Student: The chain of this target, an alkaline-shock protein from unclassified Eubacteriales, ends in a lysine. How does the nanobody meet it?

The target: MNKEEKVLGQVQIANEVIESIASIAAIEVDGVYGMAGNVTGDLMKLIGVKNLAQGVKVDVEERKVKLEVFVIVRFGYEIPKLASELQTKIKTEVETMSGLEVTTVNINIAGVFANGVK

The starting nanobody: EVQLVESGGGLVQPGGSLRLSCAASGFIIGDYDTSWVRQAPGKGLEWVSYIRRGSGNTNYADSVKGRFTISRDNSKNTLYLQMNSLRAEDTASYYCAREVDGNPLLAVWGQGTLVTVSS

Backbone model:
Amino acid sequence: MNKEEKVLGQVQIANEVIESIASIAAIEVDGVYGMAGNVTGDLMKLIGVKNLAQGVKVDVEERKVKLEVFVIVRFGYEIPKLASELQTKIKTEVETMSGLEVTTVNINIAGVFANGVK
Amino acid sequence: EVQLVESGGGLVQPGGSLRLSCAASGFIIGDYDTSWVRQAPGKGLEWVSYIRRGSGNTNYADSVKGRFTISRDNSKNTLYLQMNSLRAEDTASYYCAREVDGNPLLAVWGQGTLVTVSS
Repeated sequence: MNKEEKVLGQVQIANEVIESIASIAAIEVDGVYGMAGNVTGDLMKLIGVKNLAQGVKVDVEERKVKLEVFVIVRFGYEIPKLASELQTKIKTEVETMSGLEVTTVNINIAGVFANGVK
Repeated sequence: EVQLVESGGGLVQPGGSLRLSCAASGFIIGDYDTSWVRQAPGKGLEWVSYIRRGSGNTNYADSVKGRFTISRDNSKNTLYLQMNSLRAEDTASYYCAREVDGNPLLAVWGQGTLVTVSS
């Protein structure tokens, strides 16, 4: 399989695997409530992103990976510090498990979980 | 389109009062659960107060209970936070935030207004 061959399933499966690795890594970080998820409805409209499977958008080019990660965070965490921890954790896990180089991890805070404070 | 804009922050002495305002546009303020949230320098986001859509039931963080009052004026499409007996530890950027429909998720935020409580 490569980018010029007609192996459409393998390319799509590879992206879904990267999405899963990144998603699992993200929810292991303290302060993350969850991923923006299988987004339909009001949240997708507010964040302006469609088809955001598992809260991660993946771009793979020549064995280099760029990630856009959309998380829901809890109260009580310092956002810049949390974002840095997310970037490090996700890069490490994706590179270790996929063998690809991660060049970019952009962290997007999609919202803050409110139910735990009410 | 959907927007929240806070105002009313400033410098105030301990024991003083301020009223924060949050003007909503693109939606009806009374149709959504809304909150005040604050962030002190170098600290995490702290929920301050909540007002329930429709009924207007309120709740407060223990740290502000009895000193702060959240209210809503539907005719002006505006949320308020009356802050009395201010303390140095109330120094923070204050945000109003709206939940998304059907989810306890604060996803619409204003840009914040700075409150500094200092002698």

Tutor: That target residue, Lys118, forms salt bridges with the binder's Asp33 and Glu99, while the binder's CDR3 runs alongside target residues 112 to 115. Numbering is sequential along each chain, with no antibody scheme. All structures and binding outcomes here are computed, without experimental support.

Student: Each variant carries swaps in the best binder so far, the parent. Take Pro104Glu with Leu106Ile, both in CDR3. The proline touches the target's Phe113 and Asn115, the leucine its Phe75 and Ala114, and their backbones hydrogen-bond to its Ala114 and Val112, respectively. Stronger or weaker?

Tutor: Far weaker in prediction, with no reliable docking. Either swap could disturb that backbone pairing.

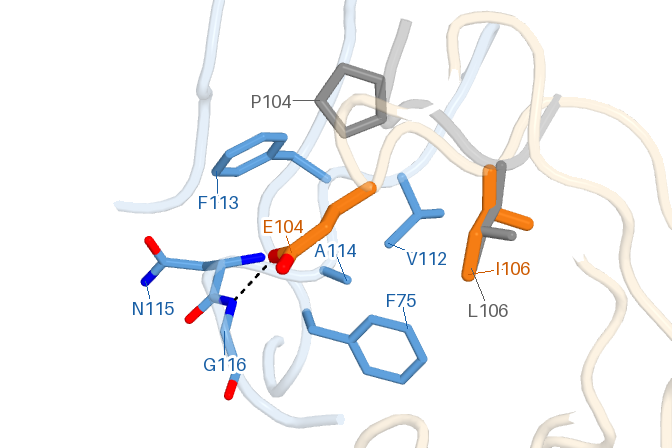
Pro104Glu and Leu106Ile near the target's Phe75 and Val112 to Asn115, with old side chains gray, new ones orange and target residues blue. These views use one predicted model apiece and draw its polar contacts as dashes; the text counts only contacts that most of the models share.

Student: With Leu106Val alone, at that spot against the target's Phe75, does the binder attach better?

Tutor: No, it is predicted to attach far less well, and its position is uncertain. Valine is shorter and branches beside the backbone, so it may not fill leucine's space.

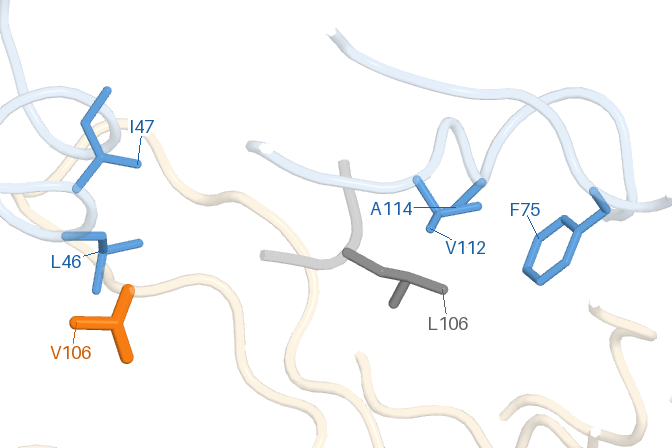
Leu106Val, laid onto the parent's pose, near the target's Phe75, Val112 and Ala114.

Student: Does Leu106Asn give the target a stronger partner?

Tutor: No, a far weaker one is expected, again without a dependable pose. Asparagine resembles leucine in shape but is polar, so this spot probably needs both fit and hydrophobicity.

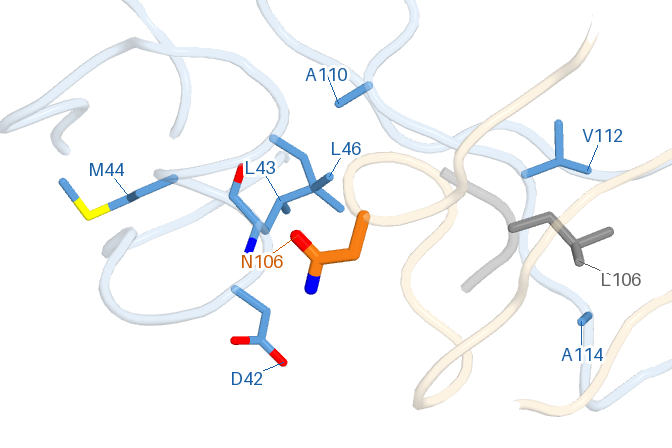
Leu106Asn, laid onto the parent's pose, near the target's Leu46, Val112 and Ala114.

Student: Val100Thr changes a CDR3 residue resting against the target's Asp42. Stronger or weaker?

Tutor: Stronger, as modelled, and it becomes the parent. Thr100 packs against the target's Leu43. The binder's Asn103 gains a hydrogen bond to the target's Thr40 backbone, its Leu105 reaches the target's Val39, and its Asp101 no longer sits close to the like-charged Asp42. A similarly sized but polar residue may let the loop settle more comfortably.

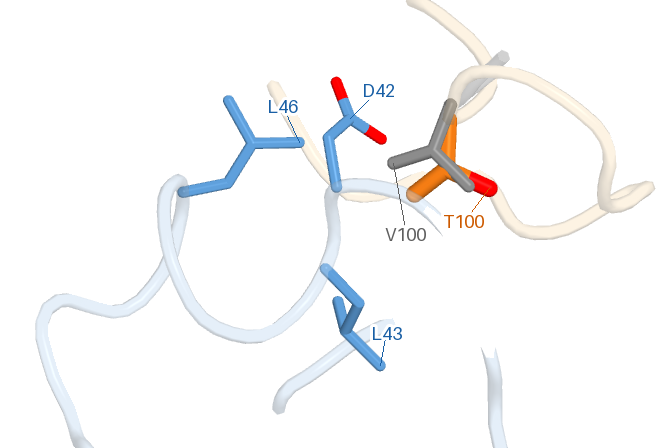
Val100Thr beside the target's Asp42, Leu43 and Leu46.

Student: Does it attach better with Pro104Glu alone, replacing the ring that lies on the target's Phe113 and Asn115?

Tutor: No, less well, the prediction says. Glutamate keeps the backbone bond and hydrogen-bonds to the target's Asn115, but leaves Phe113. The recently gained contacts with the target's Thr40 and Val39 also go, perhaps outweighing the new bond.

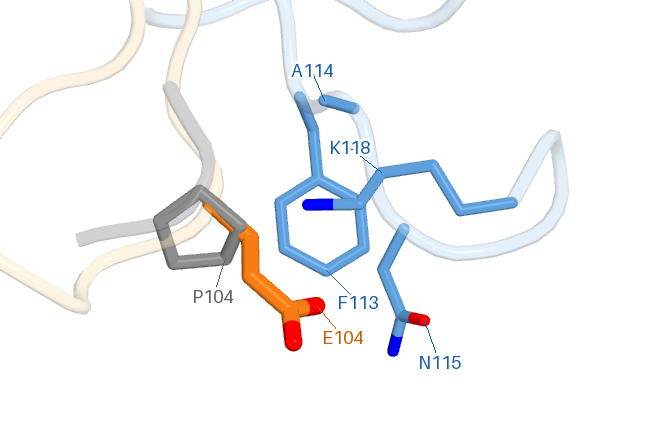
Pro104Glu beside the target's Phe113, Ala114, Asn115 and Lys118.

Student: Tyr50Asp in CDR2 comes with Val108Gly in CDR3. The tyrosine touches the target's Lys118, the valine its Leu46. A stronger partner?

Tutor: No, a far weaker one in the model, with no trustworthy placement. Both swaps remove packing surface, and glycine may loosen the loop, but their effects cannot be separated.

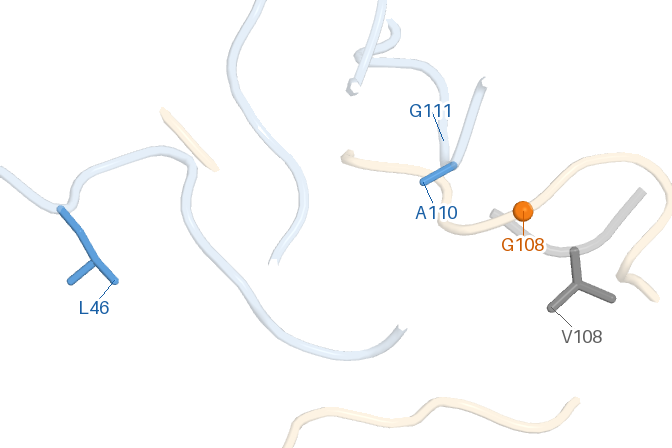
Val108Gly near the target's Leu46, Ala110 and Gly111.

Student: What about Thr100Phe with Ala107Leu? The threonine meets the target's Leu43, and the CDR3 alanine only grazes its Leu43, Leu46, Ala110 and Gly111.

Tutor: Predicted binding is far weaker, and no convincing complex emerges. Both side chains grow, so crowding by either is plausible.

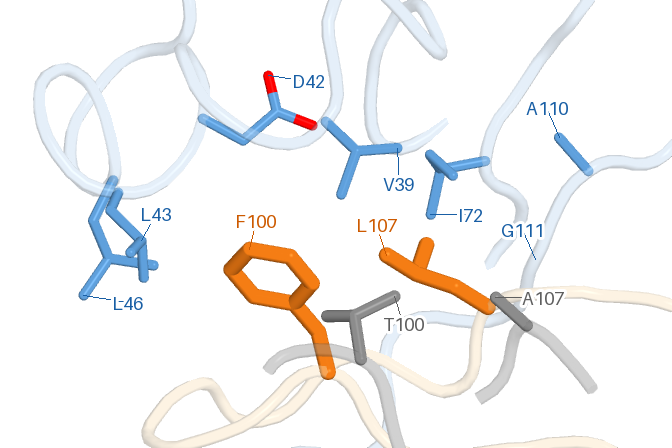
Thr100Phe and Ala107Leu near the target's Asp42, Leu43, Leu46 and Gly111.

Student: The CDR3 leucine in Leu105Arg nestles among the target's Val39, Ile72 and Phe113. Does the variant attach better?

Tutor: No, it is expected to attach far less well, with no settled pose. Burying a charge among those nonpolar side chains is probably costly.

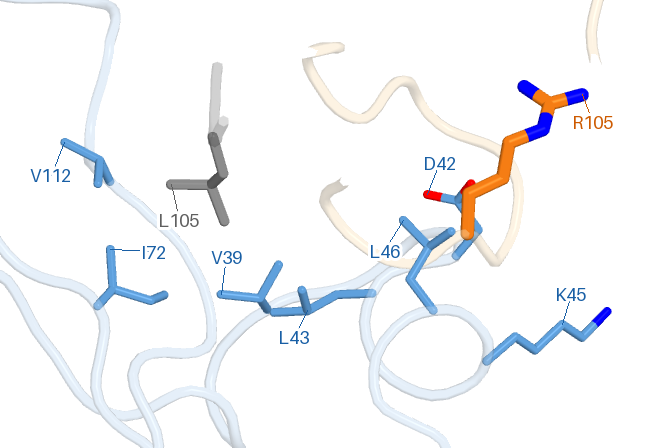
Leu105Arg, laid onto the parent's pose, near the target's Val39, Leu43 and Ile72.

Student: Arg98Lys, in CDR3, comes with Leu106Val. The arginine forms a salt bridge with the target's Asp42, and the leucine lies against its Phe75 and Ala114. A stronger partner?

Tutor: No, a far weaker one by prediction, and the docking is unreliable. Leu106Val does that alone, so this says little about lysine.

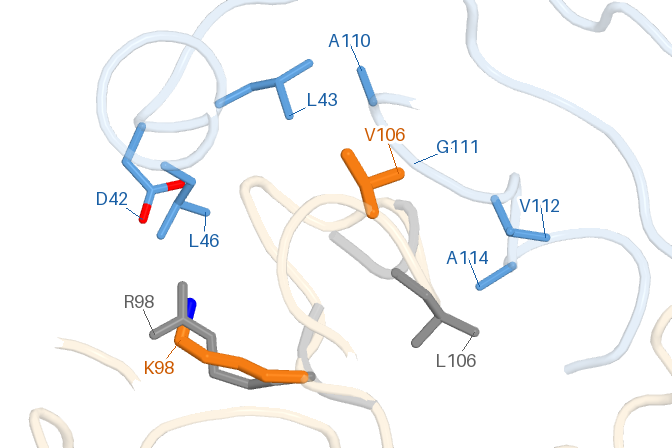
Arg98Lys and Leu106Val, laid onto the parent's pose, near the target's Asp42, Val112 and Ala114.

Student: Leu105Ile returns to the residue among the target's Val39, Ile72 and Phe113. Stronger or weaker?

Tutor: Stronger, as computed, so it is carried forward. Isoleucine keeps the target's Ile72 and Phe113 and adds Gly111, though Val39 drops out in this model. It stays hydrophobic, and its branching may suit the extended backbone here.

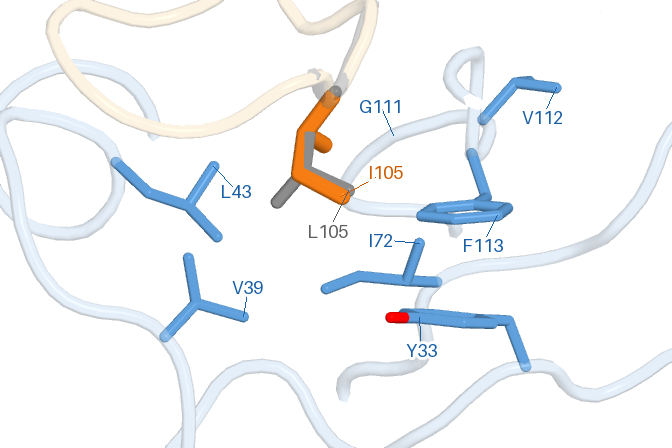
Leu105Ile among the target's Val39, Ile72, Gly111 and Phe113.

Student: Does Pro104Asp, again replacing the proline on the target's Phe113 and Asn115, improve attachment?

Tutor: No, modelled attachment is about as before, and the parent stays. Aspartate keeps the backbone bond, hydrogen-bonds to the target's Asn115 and forms a salt bridge with its Lys118. Losing Phe113, and the contact between binder Leu45 and target Ile79, may cancel those gains.

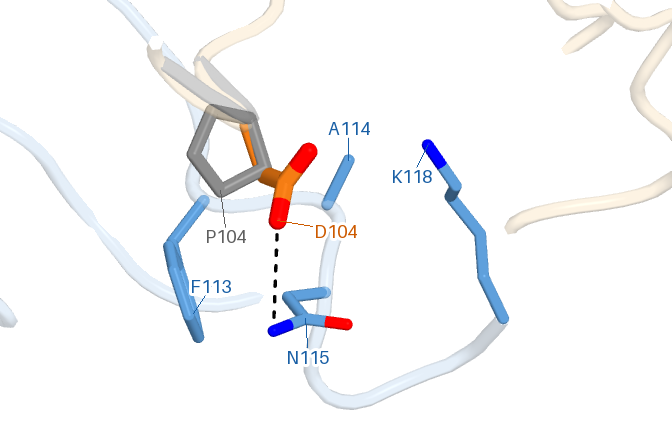
Pro104Asp beside the target's Phe113, Asn115 and Lys118.

Student: Does Pro104Val, at the same place, make a stronger partner?

Tutor: No, a weaker one is predicted. Valine touches the same target residues and keeps the backbone bond, so the contacts don't explain the drop.

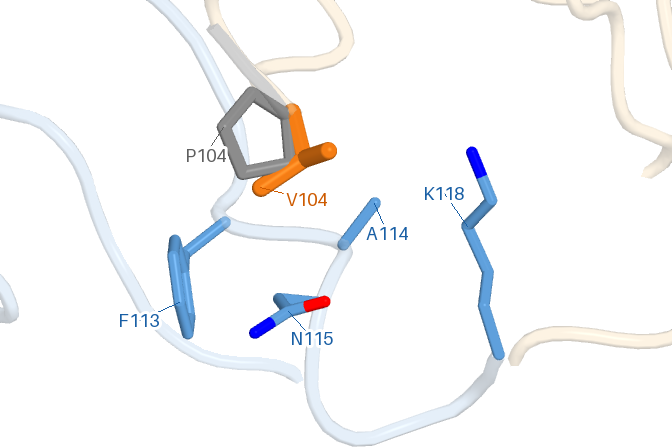
Pro104Val beside the target's Phe113, Ala114 and Asn115.

Student: And Gly102Asp with Pro104Gln? The CDR3 glycine has no lasting contact, while the proline still lies on the target's Phe113 and Asn115.

Tutor: This is a stronger binder in prediction, and the new parent. Asp102 hydrogen-bonds to the target's Thr40 and touches Gly41, while Gln104 keeps only the backbone bond. The binder's Asn103 releases the target's Val39 and Thr40, but its Asp101 bonds to the Asp42 backbone despite their like charges. A better hold on that target loop may explain the gain, though neither swap is tested alone.

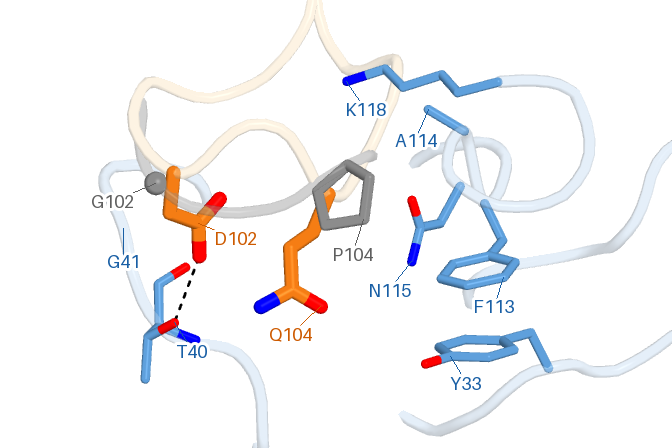
Gly102Asp and Pro104Gln near the target's Thr40, Gly41, Phe113 and Ala114.

Student: Asp33Gln comes with Ala107His. The CDR1 aspartate pairs with the target's Lys118, and the alanine brushes its Leu43, Leu46, Ala110 and Gly111. Better attachment?

Tutor: No, the model has it attaching far less well. His107 packs against the target's Leu43 and Leu46, but Gln33 holds nothing steadily. Despite new framework contacts, the binder's Arg98 loses the target's Asp42, and its Thr100 loses Leu43. The missing charge, the added bulk or both could be responsible.

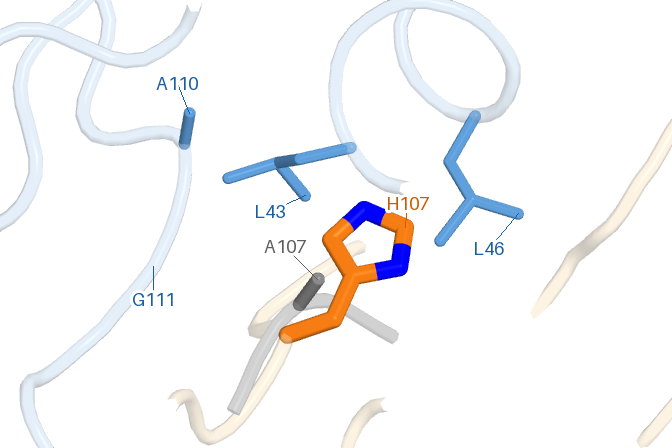
Ala107His near the target's Leu43, Leu46, Ala110 and Gly111.

Student: Val108Tyr replaces the valine on the target's Leu46. A stronger partner?

Tutor: No, a weaker one is expected. Tyrosine keeps that contact and hydrogen-bonds to the target's Asp42, but the binder's Asp101 and Asp102 lose their hydrogen bonds to Asp42 and Thr40. The large ring may displace that target loop.

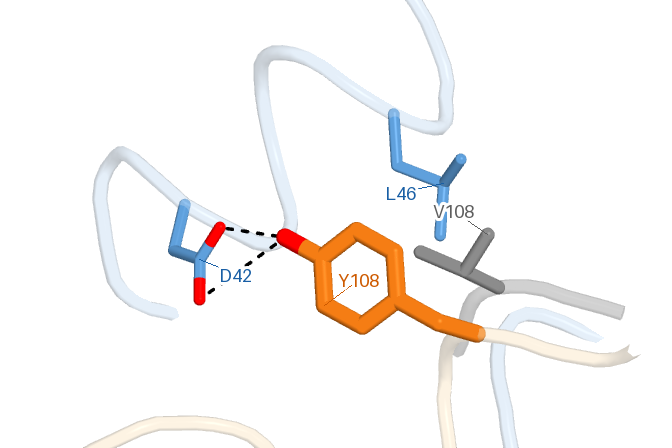
Val108Tyr beside the target's Asp42 and Leu46.

Student: Gln104Pro with Ile105Leu restores two starting residues. The glutamine's backbone bonds to the target's Ala114, and the isoleucine now touches its Val39, Ile72, Gly111 and Phe113. Stronger or weaker?

Tutor: Weaker, as modelled. Proline regains the target's Phe113, but leucine misses Gly111, and the binder's Asp102 trades the target's Thr40 for the Asp42 backbone. That fits the earlier preference for isoleucine, although proline may contribute.

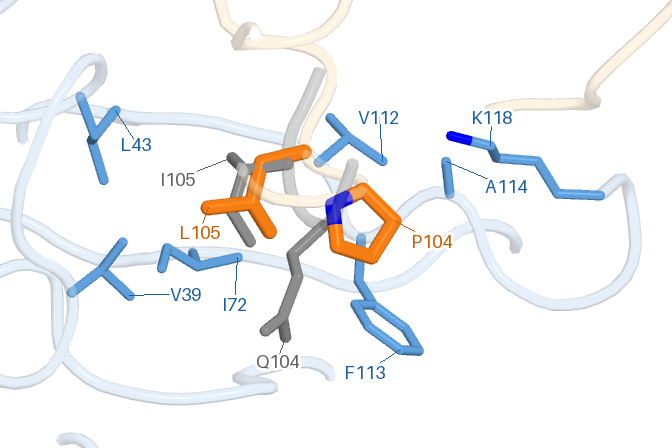
Gln104Pro and Ile105Leu near the target's Val39, Ile72, Phe113 and Ala114.

Student: Which design comes out best?

Tutor: The one carrying Val100Thr, Gly102Asp, Pro104Gln and Leu105Ile. Its predicted binding is far better than the start's, with a confidently modelled interface.

Its sequence: EVQLVESGGGLVQPGGSLRLSCAASGFIIGDYDTSWVRQAPGKGLEWVSYIRRGSGNTNYADSVKGRFTISRDNSKNTLYLQMNSLRAEDTASYYCARETDDNQILAVWGQGTLVTVSS

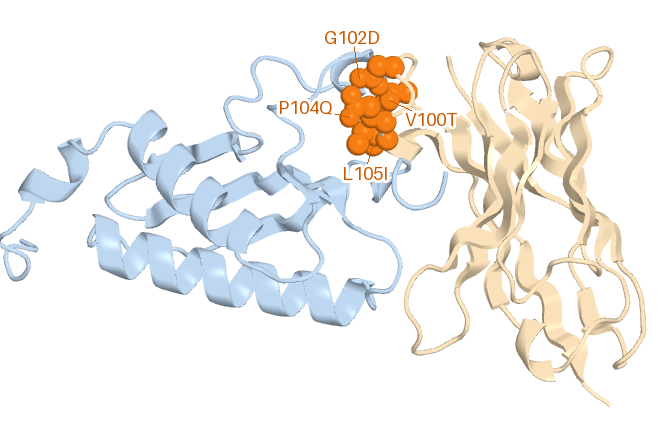
The whole final complex, with the target pale blue, the binder pale orange and side chains that differ from the start as orange spheres.

Student: So what does this target want?

Tutor: The predictions favor a CDR3 whose backbone pairs with the target's Val112 and Ala114, held by well-fitted hydrophobic side chains: leucine at 106 against the target's Phe75, and isoleucine at 105 against its Ile72 and Phe113. They favor threonine at binder position 100 and, as a pair, aspartate at 102 and glutamine at 104.

The best model also keeps the binder's Asp33, Tyr50 and Glu99 around the target's Lys118, Arg98 opposite its Asp42, and framework residues Val37 and Trp47 on its Phe75, though none is tested alone.

The predictions disfavor arginine at binder position 105, valine or asparagine at 106, glutamate or valine at 104, tyrosine at 108 and, less certainly, bulk at 100 or 107. A new hydrogen bond or salt bridge is not enough if established contacts are lost in exchange.